Side-chain replacements in a nanobody against a BrnT family toxin

The nanobody covered a patch of β-strands and adjoining loops on a bacterial BrnT family toxin, together with the toxin's N-terminal segment. This surface mixed aromatic and aliphatic side chains with charged ones.

Target sequence: MSGARFEWDASKDAENQRKHGVKFALAQYAFADPRRVIAEDLTHSQDEPRHYCFGEVDGGILTVRFTWRDGVIRIFGAGYWRKGKAIYERENQIQQ

Starting nanobody, numbered sequentially along the chain: EVQLVESGGGLVQAGGSLRLSCVASGITLSSDLLAWYRQPPGNERDWVATIDRGRTDYADSVKGRFTVSRDNAKNTLYLQMNSLEPEDTATYYCWDLVRGIWGQGTLVTVSS

All structures and changes in binding were computed, and none was checked experimentally. In the starting model, binder Leu33 and Ala35 (CDR1), Thr50 (CDR2), and Trp95 and Leu97 (CDR3) surrounded target Trp68. Each variant was built on and compared with the incumbent, the best design up to that point.

L34S+G100L was predicted to weaken binding greatly. Binder Leu34 had only grazed target Trp68, and binder Gly100, in CDR3, had only grazed target Arg36. The variant could not be placed reliably on the target, and such marginal contacts did not explain the loss.

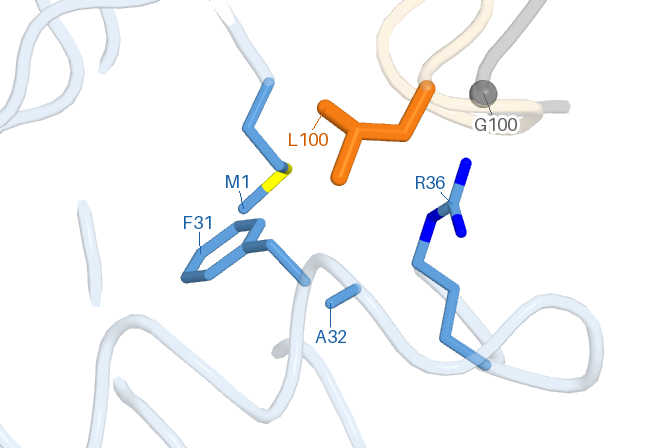
G100L, with the old residue in gray, the new one in orange, and target Met1, Phe31, Ala32 and Arg36 in blue. Throughout, dashed lines are the polar contacts of just the one model drawn; some don't hold up in repeat predictions, and the text doesn't count them.

G100K also caused a large drop in predicted binding. No dependable complex emerged, but a lysine here may have brought positive charge unfavorably close to target Arg36.

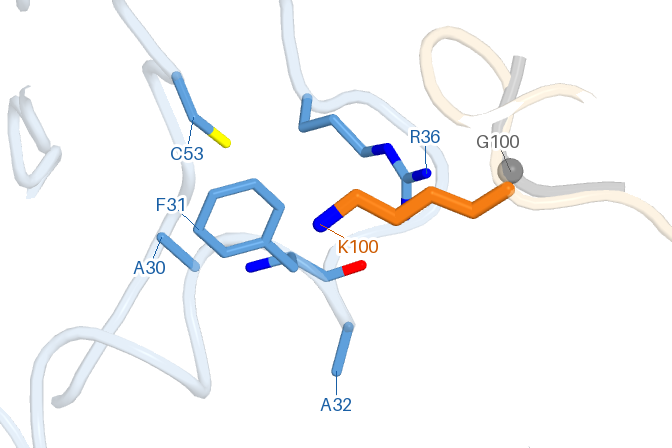
G100K overlaid on the earlier pose, with target Phe31, Ala32 and Arg36.

For L34M+A35V, much weaker binding was predicted. Binder Ala35 had rested directly against target Trp68, where a branched valine may not have fitted. The binding geometry was uncertain, and the two replacements could not be separated.

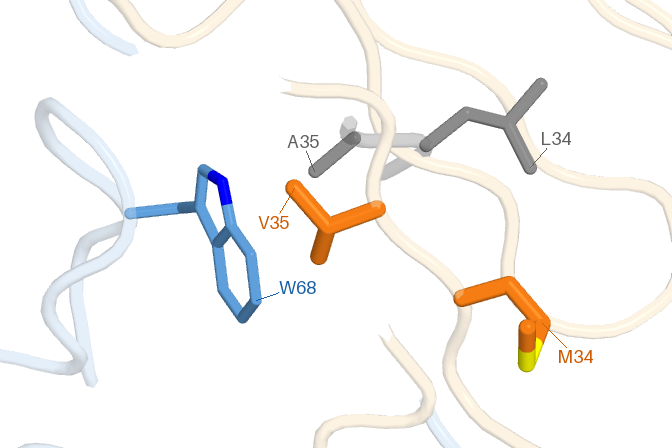
L34M+A35V beside target Trp68.

L33Y+L97T was predicted to weaken binding sharply. Binder Leu33 had lain against target His51 and Trp68, and binder Leu97 against target Ile38, Trp68 and Ile73. Enlarging one leucine while making the other small and polar plausibly spoiled this hydrophobic fit, although no reliable structure showed how.

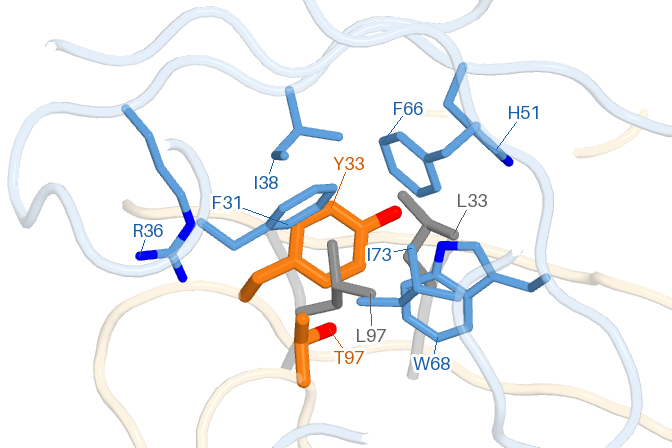
L33Y+L97T among target Ile38, His51, Phe66, Trp68 and Ile73.

With L97I+G100E, predicted binding fell steeply. The variant had no convincing placement. Isoleucine moved the branch point next to a backbone that had hydrogen-bonded to target Arg36, which may have been disruptive, and any attraction between the new glutamate and that arginine evidently did not rescue the pair.

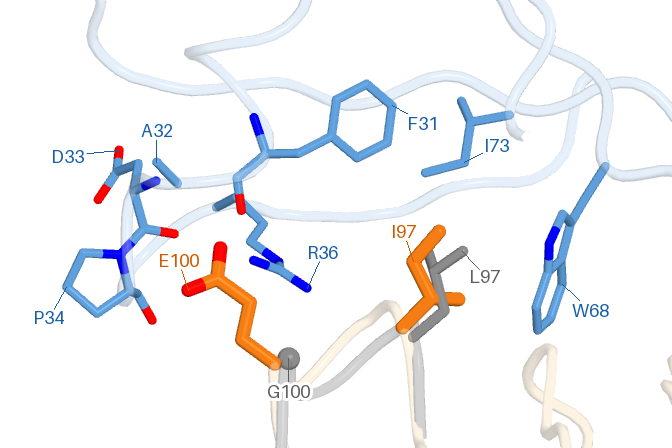
L97I+G100E overlaid on the earlier pose, with target Phe31, Arg36, Trp68 and Ile73.

L33F alone was predicted to weaken binding greatly. Its new contacts could not be established. Because phenylalanine is also hydrophobic, the result suggested that size and shape mattered beside target His51 and Trp68.

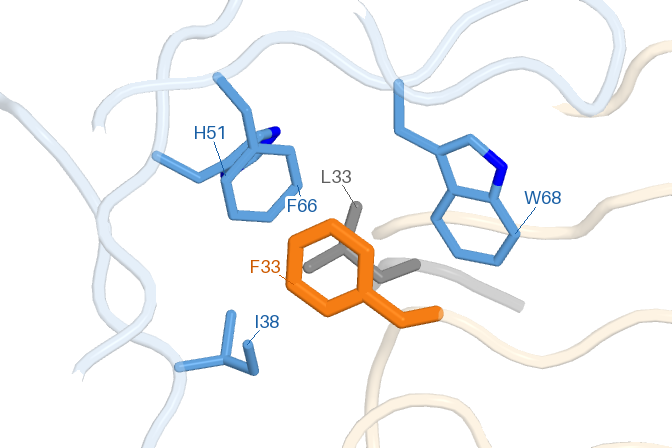
L33F with target Ile38, His51, Phe66 and Trp68.

R53L left predicted binding about the same, and the starting design remained the incumbent. Binder Arg53, in CDR2, had formed a salt bridge with target Glu40. Leucine gave this up but still touched target Glu40 and Pro49 and also reached His51, so added packing may have offset the lost charge pair.

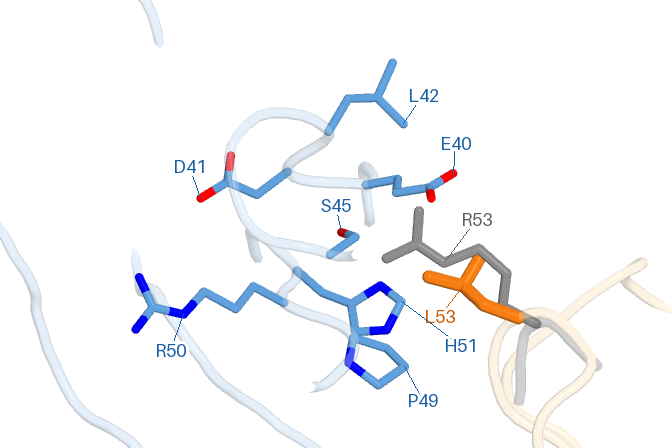
R53L near target Glu40, Pro49, Arg50 and His51.

R55Y+G100N was predicted to weaken binding. Binder Arg55, in CDR2, had leaned on target Pro49, while binder Gly100 had made little contact. Without a trustworthy model of the complex, the loss could not be traced to either replacement.

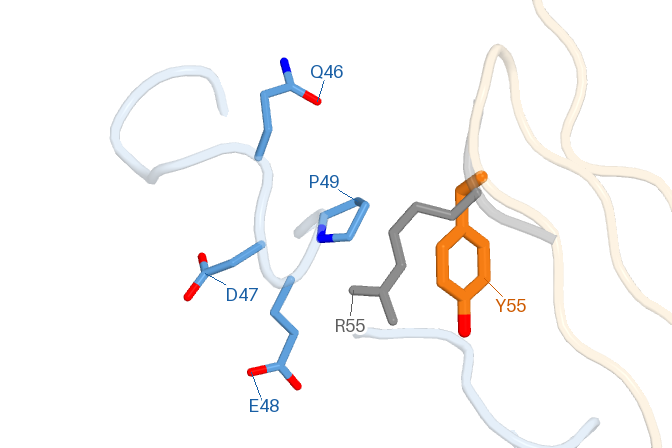
R55Y overlaid on the earlier pose, with target Gln46, Asp47, Glu48 and Pro49.

T50N was predicted to strengthen binding, and this variant became the incumbent. Asparagine preserved the contact with target Trp68 and added a hydrogen bond to the backbone of target Gly71, probably because its amide reached farther than the threonine hydroxyl. Elsewhere, binder Arg53 gained a hydrogen bond to the backbone of target Arg50, and binder Asp57 settled against target Arg69 and Asp70.

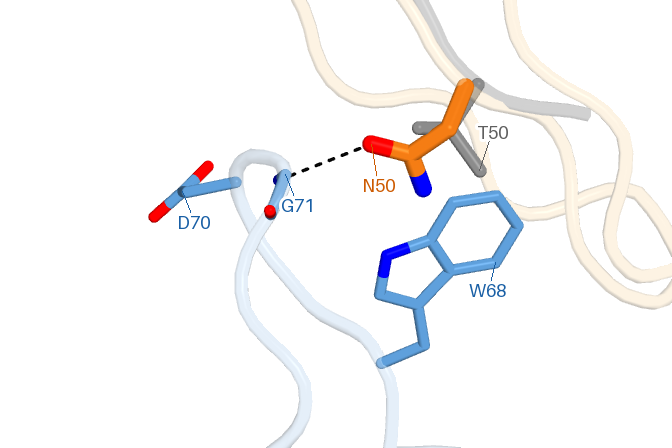
T50N with target Trp68, Asp70 and Gly71.

A large loss of predicted binding followed L97W. In the incumbent, binder Leu97 touched target Phe66, Trp68 and Ile73. Tryptophan kept the latter two and the backbone hydrogen bond to target Arg36, and extended to target Met1, Ala4 and Phe31. However, binder Trp95 lost contact with target Trp68, suggesting that the bulky ring disturbed the central packing.

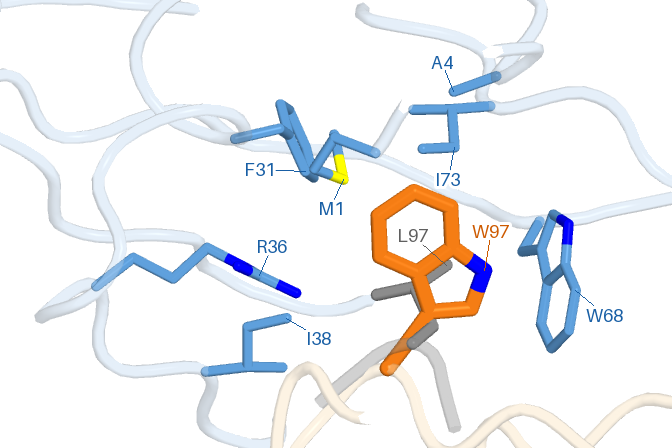
L97W among target Met1, Ala4, Phe31, Arg36, Trp68 and Ile73.

L33T was predicted to weaken binding severely. No reliable arrangement was found, but the shorter, more polar threonine probably could not fill the space against target His51 and Trp68. Together with the aromatic replacements, this pointed to a site closely matched to leucine.

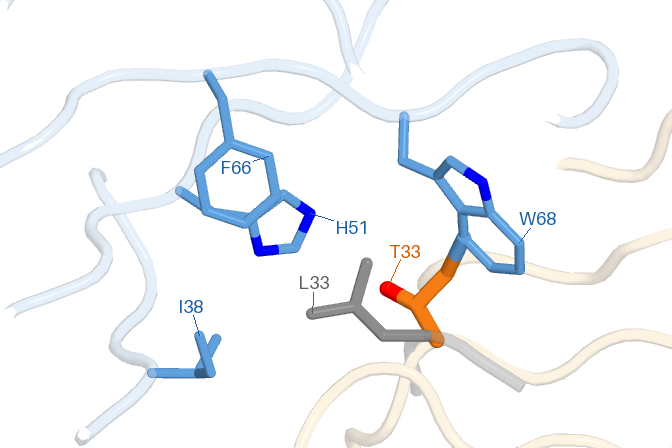
L33T with target Ile38, His51, Phe66 and Trp68.

D52L likewise made predicted binding far weaker. Binder Asp52, in CDR2, had sat against target Pro49 and His51 and hydrogen-bonded to the histidine. Leucine could not form that bond, a likely cause of the loss, although the variant's position on the target was unresolved.

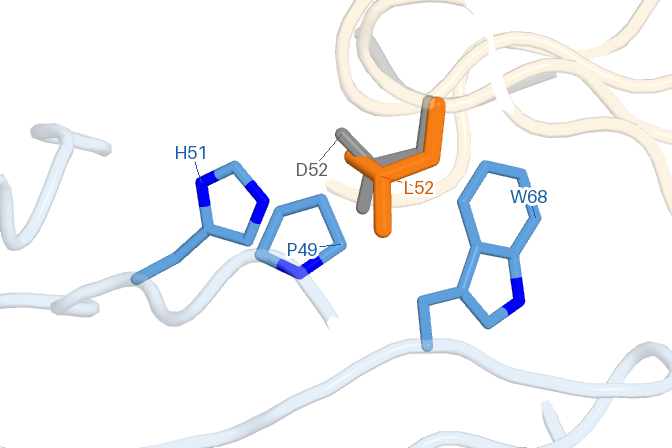
D52L overlaid on the earlier pose, with target Pro49, His51 and Trp68.

D32N+G100N was predicted to strengthen binding, and both replacements were carried forward with T50N. In CDR1, binder Asp32 had placed a negative charge near target Glu40, whereas the neutral asparagine hydrogen-bonded to it. Binder Asn100 lay against target Arg36, and binder Trp102 gained a hydrogen bond to the backbone of target Met1. Binder Arg53 lost its packing with target Glu40 and its bond to target Arg50. Relief of repulsion was a plausible contributor, especially as G100N had earlier appeared in a losing pair, but neither replacement was tested alone.

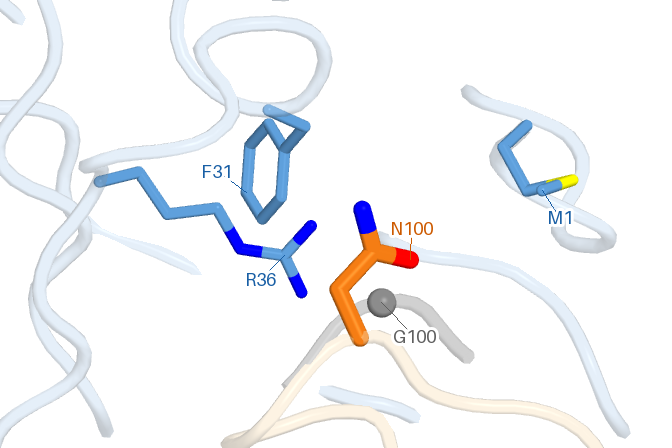
G100N with target Met1, Phe31 and Arg36.

For D52S+D57E, the prediction was much weaker binding. Binder Ser52 kept neither the contact with target Pro49 nor the hydrogen bond to target His51. Binder Glu57 formed a salt bridge with target Arg69, but lost the aspartate's bond to the backbone of target Asp70 while staying near its negative charge. The bonds from binder Asn50 to target Gly71 and binder Trp102 to target Met1 also disappeared. These losses apparently outweighed the salt bridge and a new bond from binder Arg55 to the backbone of target Asp47.

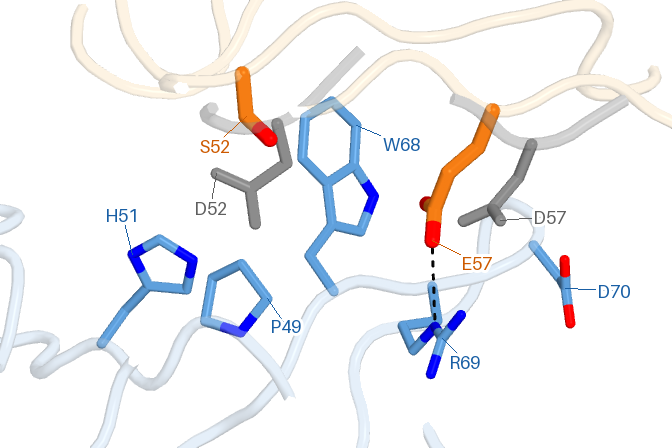
D52S+D57E with target Pro49, His51, Trp68, Arg69 and Asp70.

L33S+D57H was predicted to weaken binding greatly. Binder Ser33 still touched target Trp68 but no longer reached His51. Binder His57 lay against target Arg69 and Asp70 without the former backbone hydrogen bond. Binder Asn50 also lost its bond to target Gly71, and binder Leu97 left target Ile73, so either replacement could have loosened the interface.

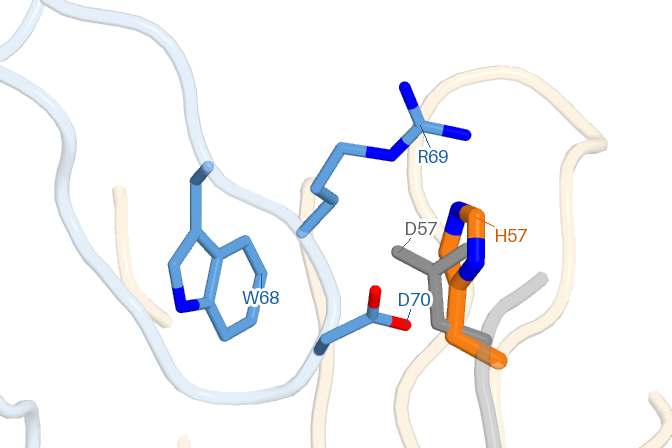
D57H beside target Trp68, Arg69 and Asp70.

N32I+V98N was predicted to strengthen binding and gave a new incumbent. In CDR3, binder Asn98 retained valine's contact with target Ile38 and added a hydrogen bond through its own backbone to target Arg36. Binder Ile32 gave up the bond to target Glu40 and made no persistent contact, suggesting that this bond was dispensable. Binder Arg45 met target Met1, binder Asp52 regained packing with target His51, and binder Asn100 shifted from target Arg36 to Ser2. The gain may have reflected a small repositioning of the loops and could not be assigned to one replacement.

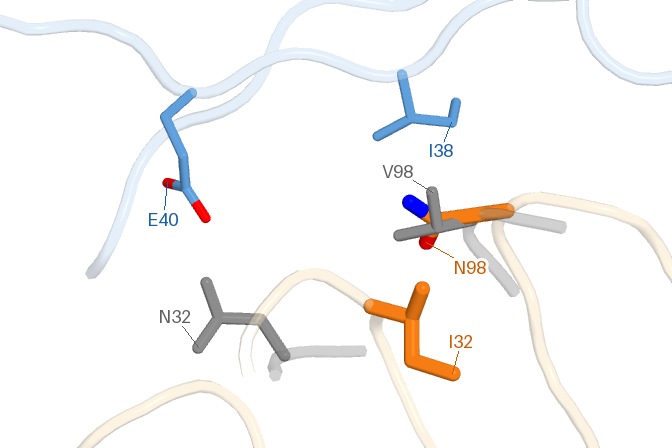
N32I+V98N with target Ile38 and Glu40.

The best design overall carried D32I+T50N+V98N+G100N relative to the start. It was predicted to bind far more strongly than the starting nanobody, and its interface was modelled with confidence.

Final sequence: EVQLVESGGGLVQAGGSLRLSCVASGITLSSILLAWYRQPPGNERDWVANIDRGRTDYADSVKGRFTVSRDNAKNTLYLQMNSLEPEDTATYYCWDLNRNIWGQGTLVTVSS

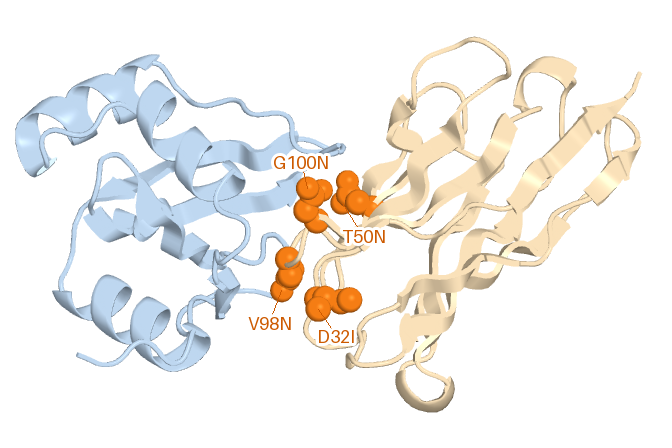
The whole final complex, with the target in pale blue, the binder in pale orange, and side chains that differ from the start as orange spheres.

The predictions favored a closely fitted cluster around target Trp68, comprising binder Leu33, Leu97, a small Ala35 and an aromatic Trp95, with binder Asn50 also bonding to the backbone of target Gly71. Around this cluster they favored short polar side chains, with binder Asp52 bonded to target His51, binder Asp57 to the backbone of target Asp70, and the backbone of binder Asn98 to target Arg36. The better designs had an uncharged residue at binder position 32, near target Glu40, and asparagine at binder position 100, while binder position 53 accepted arginine or leucine. The evidence for binder positions 32, 35, 57 and 98, and for Asn100, came only from paired replacements, and Trp95 was never varied. In the binder, the predictions disfavored aromatic or small polar residues in place of Leu33 or Leu97, loss of the aspartate at 52, and lysine at 100. They did not reward added contacts that came at the expense of the packing around target Trp68 or the neighboring hydrogen bonds.